Client: The target is a CheW-like domain-containing protein from Acidiferrobacter. What chemical problem does its site pose for a nanobody?

Consultant: The site is largely nonpolar, spread over strands, loops and short helices. A binder must cover its greasy side chains while satisfying the polar backbone between them. The structures here are computed, as is every verdict on whether binding rises, falls or holds.

Client: Here is the target: MALASDRVHALLLPVCDRYLLVPSALVAEVGVVETLTPLPLSPPWVLGVMGWRSRPIAVCDLGRFWGPPATIGPKSRVAVFYPLPGRAPTEFFAILTNAEPQSRTIEAPSVLLTDEDAVHPYLTVSLDIDGKRAGIPDLAGLKELFYDPVAAEAP

And the starting nanobody, numbered sequentially like the target: QVQLVESGGGLVQAGGSLRLSCGASGTILSFDIMGWYRQASGKQRELVASISTDGNTKYADSVKGRFTISRDNAKNTVYLQMNSLKPEDTAVYYCKALPLSEEYFPAYWGQGTQVTVSS

This is the structural model for those sequences.
Amino acid sequence: MALASDRVHALLLPVCDRYLLVPSALVAEVGVVETLTPLPLSPPWVLGVMGWRSRPIAVCDLGRFWGPPATIGPKSRVAVFYPLPGRAPTEFFAILTNAEPQSRTIEAPSVLLTDEDAVHPYLTVSLDIDGKRAGIPDLAGLKELFYDPVAAEAP
Amino acid sequence: QVQLVESGGGLVQAGGSLRLSCGASGTILSFDIMGWYRQASGKQRELVASISTDGNTKYADSVKGRFTISRDNAKNTVYLQMNSLKPEDTAVYYCKALPLSEEYFPAYWGQGTQVTVSS
């Protein structure tokens, strides 16, 4: 039972000048950017809170770690992620994308490592996928950023 | 679970050769992508070489013609043959391997092996 022979059902999320490769199963929905309510004192990569299925979710510009701030335009989308492991079942979040994410079934032989993850925080792996500049986001590292370790206090 | 273990590092004089090995232990998990990175003191980690399951390779410009990456899929092992070593090749060399799966895209790192090239 070799995981290397499995086809991968993934999304390529266009963010900044590259694609973020994520398993499709982690993404609950891709939608349009709704009204964002800015959060005072939030980091620059947190664009604000958006309503989604009657709950507030944070919308993040992850490309901010690798390039200039994203510009929200007509092609922009949000990829809404299920809560990361160890989080409450309502802690959805979203990543802003420059355009409609692409669904892909990715074969392993078409994928090579690159060296861009050495200089780009929150990329676990940088990749070349069929000539496309790509990376796997460090979702575990991002989880710590979403949840300030000194701010979590019960009243 | 999956453990990557590097070997073959050490001290060598300029012009010499070393062969690094990296294998998985505790599993027969096949990796789709394997490669070598290095990190010199005070510098960013950089890709040295990458090899896909079907043998496609990529090399950093600084090592082309001197280093050769190869893999033994039956042993789940990746190798880096390093010839014509220079002092600027001194670094900790890390193995990286990645099985692509529908559930998660885990990347595994080795612990690193020191390569020191004396002038």

If I33S were made in the nanobody, would binding suffer?

Consultant: Yes, severely, the predictions say. I33 in CDR1 rests against target V111 and L113, and with serine no reliable binding pose emerges. A small polar group probably cannot cover that patch.

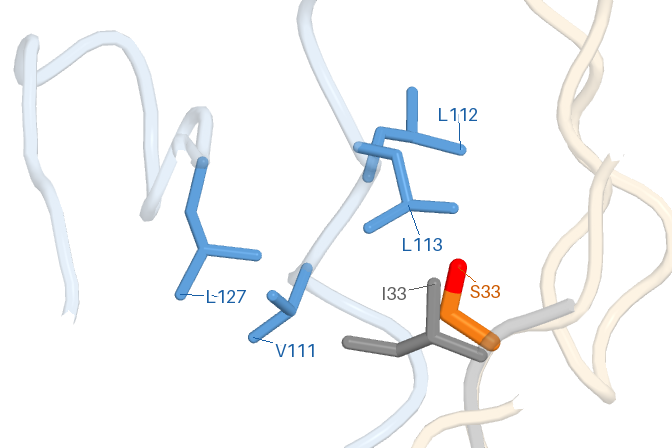
I33S overlaid on the earlier pose near target V111 and L113, with the old side chain gray, the new orange and target residues blue. The close-ups each come from a single predicted structure, whose polar contacts are dashed; only those that persist from model to model count as bonds in the text.

Client: What does L98V do to binding?

Consultant: It is predicted to weaken it greatly. L98 in CDR3 meets target V125 and I136, whereas the variant has no convincing placement. Valine is also nonpolar, but may be too short.

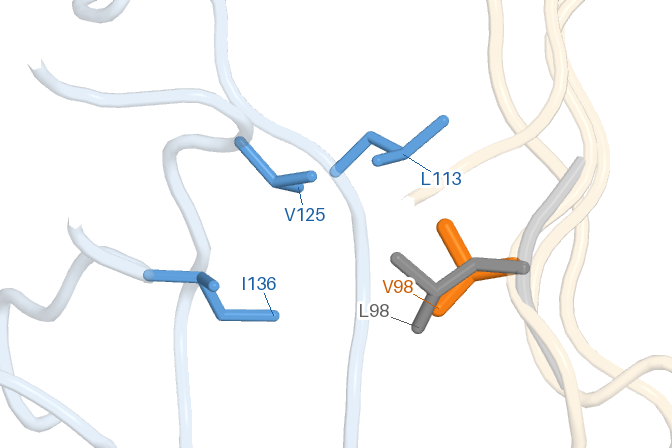
L98V overlaid on the earlier pose near target L113, V125 and I136.

Client: Tighter or looser after K58Y/F105I?

Consultant: Much looser in the model, with no dependable pose. K58 in CDR2 only grazes target L113 and T114, while F105 in CDR3 nestles among target V8, A10, L21, V22, P23 and I136. Losing that ring is a plausible cause, but the substitutions are not separated.

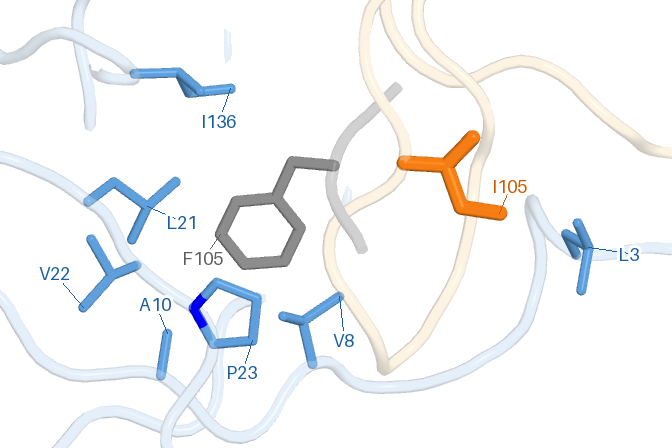
F105I overlaid on the earlier pose near target V8, L21, P23 and I136.

Client: Is binding preserved, improved or reduced following L29Y/L100N?

Consultant: Sharply reduced, by prediction. L29 in CDR1 brushes target L3, and L100 in CDR3 lies against target A108. The more polar pair yields no trustworthy complex, and either substitution could be responsible.

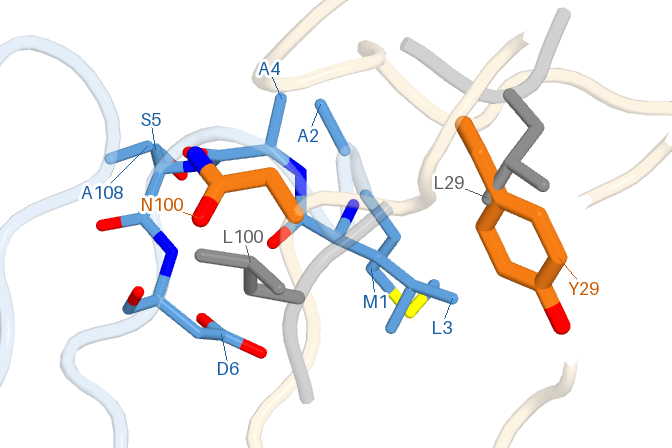
L29Y/L100N overlaid on the earlier pose near target L3 and A108.

Client: Does P99L improve on the starting design?

Consultant: Yes, predicted binding improves greatly, making this the current lead. Neither residue at this CDR3 position holds a steady target contact, so contacts do not explain it. Removing proline's backbone constraint may let the loop settle better.

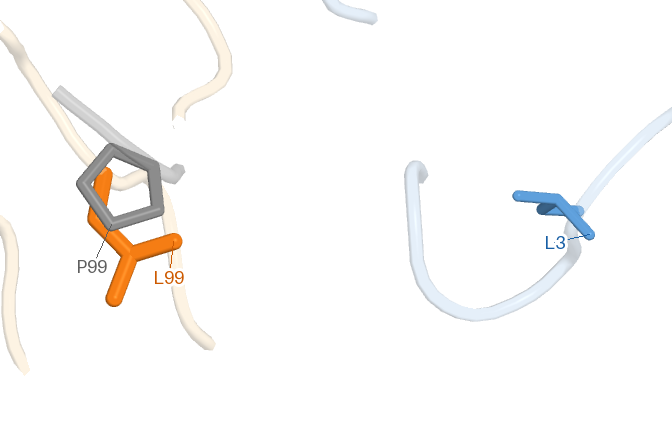
P99L near target L3.

Client: Does adding F105H to that lead gain or lose affinity?

Consultant: It loses predicted affinity. Histidine keeps phenylalanine's contacts with target L21, V22, P23 and I136 but gives up V8 and A10. A smaller, more polar ring seems to fill this hydrophobic pocket less well.

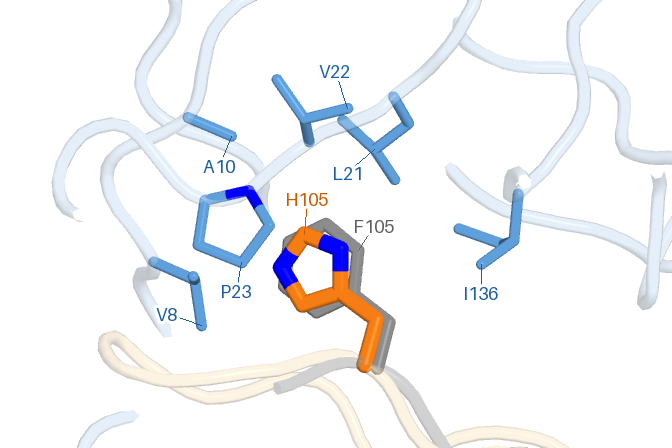
F105H among target V8, A10, L21, V22, P23 and I136.

Client: Would binding suffer with S50D?

Consultant: No, it is expected to hold steady. S50 in CDR2 hydrogen-bonds to the backbone of target L113; aspartate touches that residue without the bond. Binder L47 also loses its backbone hydrogen bond to target D115, and binder L98 its packing on target V125 and L127. These losses appear tolerable, but the lead keeps serine.

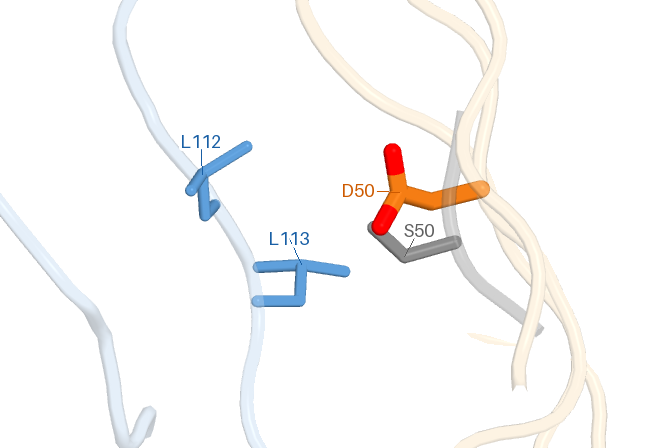
S50D beside target L112 and L113.

Client: What is the effect of S101G?

Consultant: Nothing notable in the predictions, so the lead stands. Serine and glycine at this CDR3 position both just skim target V8, suggesting the serine hydroxyl adds little. Binder K96 loses contact with target V125 at no evident cost.

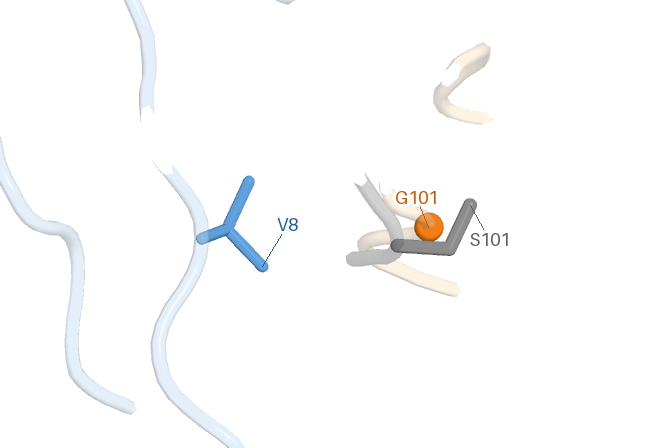
S101G near target V8.

Client: Is binding tighter or looser with I33F?

Consultant: Looser, as modelled. Phenylalanine retains target V111 and L113 and adds A108, and binder K96 gains a salt bridge to target D117. However, the K96 contact with target V125, the L98 contact with target L127 and the L47 bond to target D115 disappear. The bulky ring may shift the whole fit.

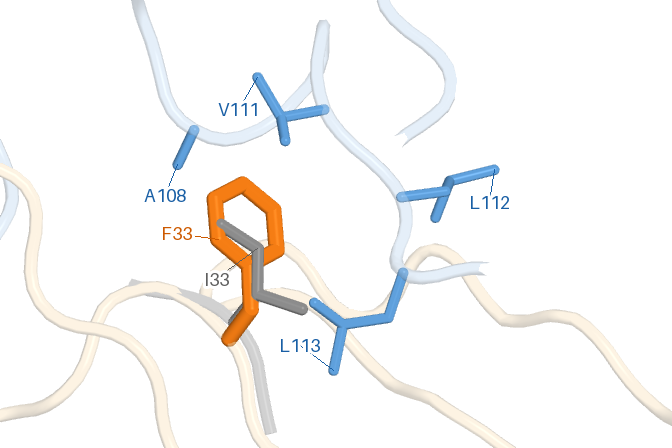
I33F against target A108, V111 and L113.

Client: Does L98F/L100M preserve, improve or reduce binding?

Consultant: It reduces computed binding. F98 touches target V125, L127 and I136, as leucine does in the current lead. M100 turns light contact with target V8 and I106 into packing, and its backbone hydrogen-bonds to that of target S5. As with I33F, K96 trades target V125 for D117 and L47 loses its bond. The blame cannot be divided from this variant alone.

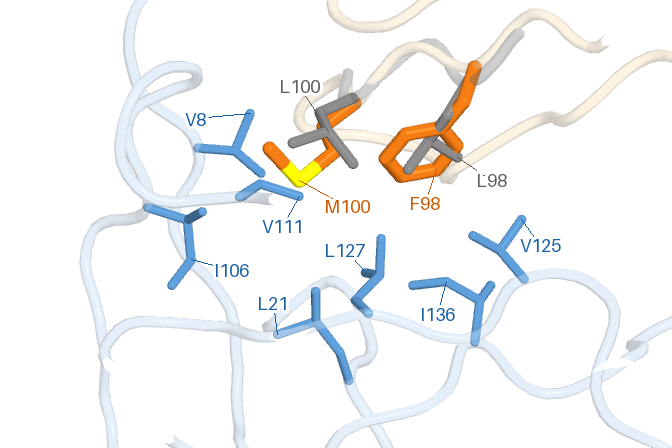
L98F/L100M near target V8, I106, V125, L127 and I136.

Client: Compared with the current lead, does L98I bind better?

Consultant: No, predicted binding declines. Isoleucine keeps target V125 and picks up L113, but loses L127 and I136. Branching nearer the backbone apparently points the same bulk in a less useful direction.

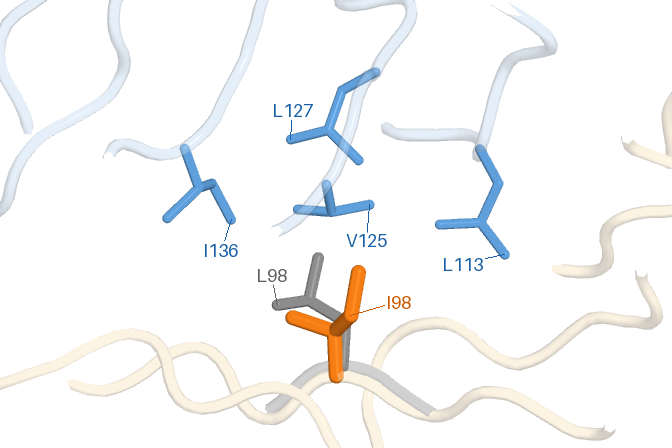
L98I among target L113, V125, L127 and I136.

Client: Is affinity gained or lost with L98E?

Consultant: Lost, and heavily, according to the model, which finds no credible pose. Replacing leucine puts a carboxylate where target V125, L127 and I136 offer only hydrocarbon, and burying that charge is likely costly.

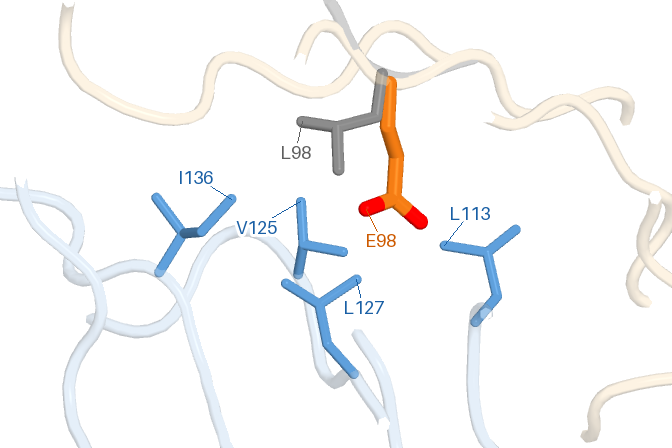
L98E overlaid on the earlier pose near target V125, L127 and I136.

Client: If L98F were made alone, would binding suffer?

Consultant: Yes, it is predicted to. The ring still meets target V125, L127 and I136, and binder D32 gains contact with target A108, but binder F105 loses target A10. The extra bulk may disturb the neighbouring pocket. This substitution could therefore account for the decline with L98F/L100M.

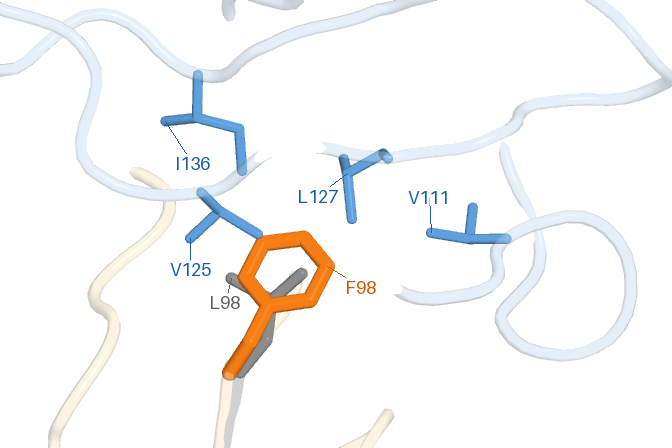
L98F against target V125, L127 and I136.

Client: What does S101T do to binding?

Consultant: It strengthens modelled binding and joins P99L in the current lead. Where serine only grazes target V8, threonine sits against target A2, although binder L47 loses its bond to target D115. The added methyl group may help hold the target's N-terminus.

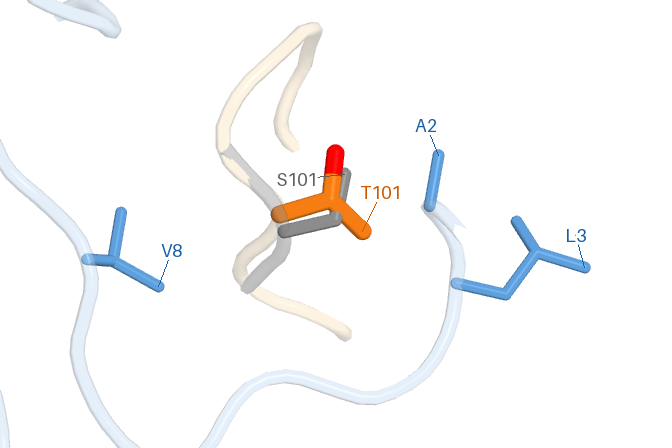
S101T near target A2, L3 and V8.

Client: Tighter or looser following L100V?

Consultant: Looser, by computation. Valine packs against target V8 and I106, which leucine only brushes, but binder E102 loses its hydrogen bond to target H9. The shorter, branched side chain may gain its packing by pulling CDR3 out of position.

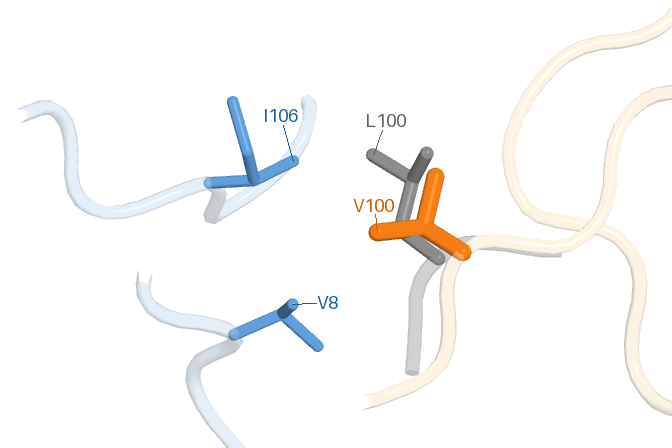
L100V beside target V8 and I106.

Client: Is binding preserved, improved or reduced by D32S/E103L?

Consultant: Improved, in the predictions, so both are kept. Position 32 in CDR1 has no steady target contact either way. L103 in CDR3, like the glutamate, lightly touches target A2, P23 and L26, and it also grazes A25.

Elsewhere, binder I33 and S52 gain target L112. Target L113 gains contact with binder K96 while losing Y37 and L47, and binder N56 loses its bond to target P109's backbone. Shedding negative charge near a nonpolar surface may help, but neither substitution can be credited alone.

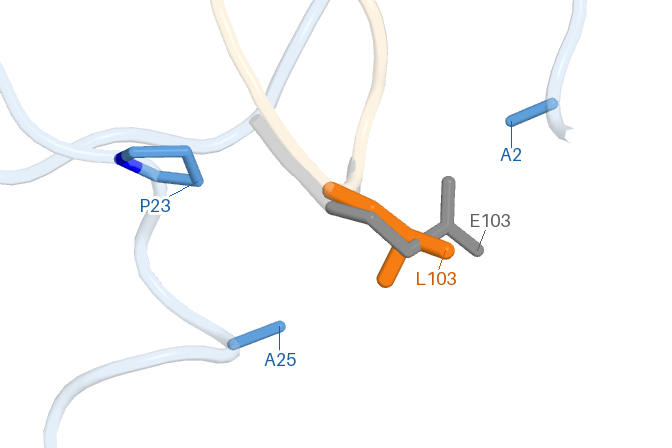
E103L near target A2, P23 and A25.

Client: Which design is best overall?

Consultant: The one carrying D32S/P99L/S101T/E103L, predicted to bind far better than the start, with a confidently modelled interface: QVQLVESGGGLVQAGGSLRLSCGASGTILSFSIMGWYRQASGKQRELVASISTDGNTKYADSVKGRFTISRDNAKNTVYLQMNSLKPEDTAVYYCKALLLTELYFPAYWGQGTQVTVSS

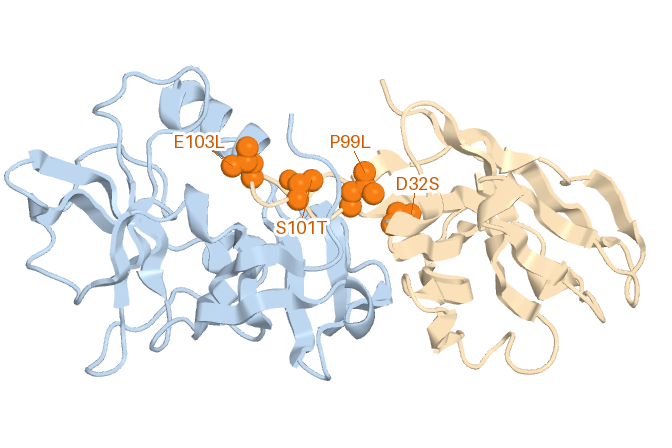
The final complex, with the target pale blue, the binder pale orange and side chains differing from the start as orange spheres.

Client: What does this target want from a binder?

Consultant: The predictions favor well-fitted hydrophobic side chains: isoleucine at binder position 33 against target V111 to L113, leucine at 98 against target V125 and I136, and phenylalanine at 105 in the pocket around target V8, L21 and P23. Polar contacts surround them, with binder Y37, S50 and K96 bonding to the target backbone and E102 to target H9, though the S50 bond seems dispensable.

They also favor leucine over proline at 99, leucine over valine at 100, threonine at 101, and the uncharged S32 and L103 as a pair. They argue against polar replacements at 33, 98 or 105, phenylalanine at 33 or 98, and shortening or rebranching L98. Extra contacts alone are a poor guide here, since several variants gain some and still fare worse.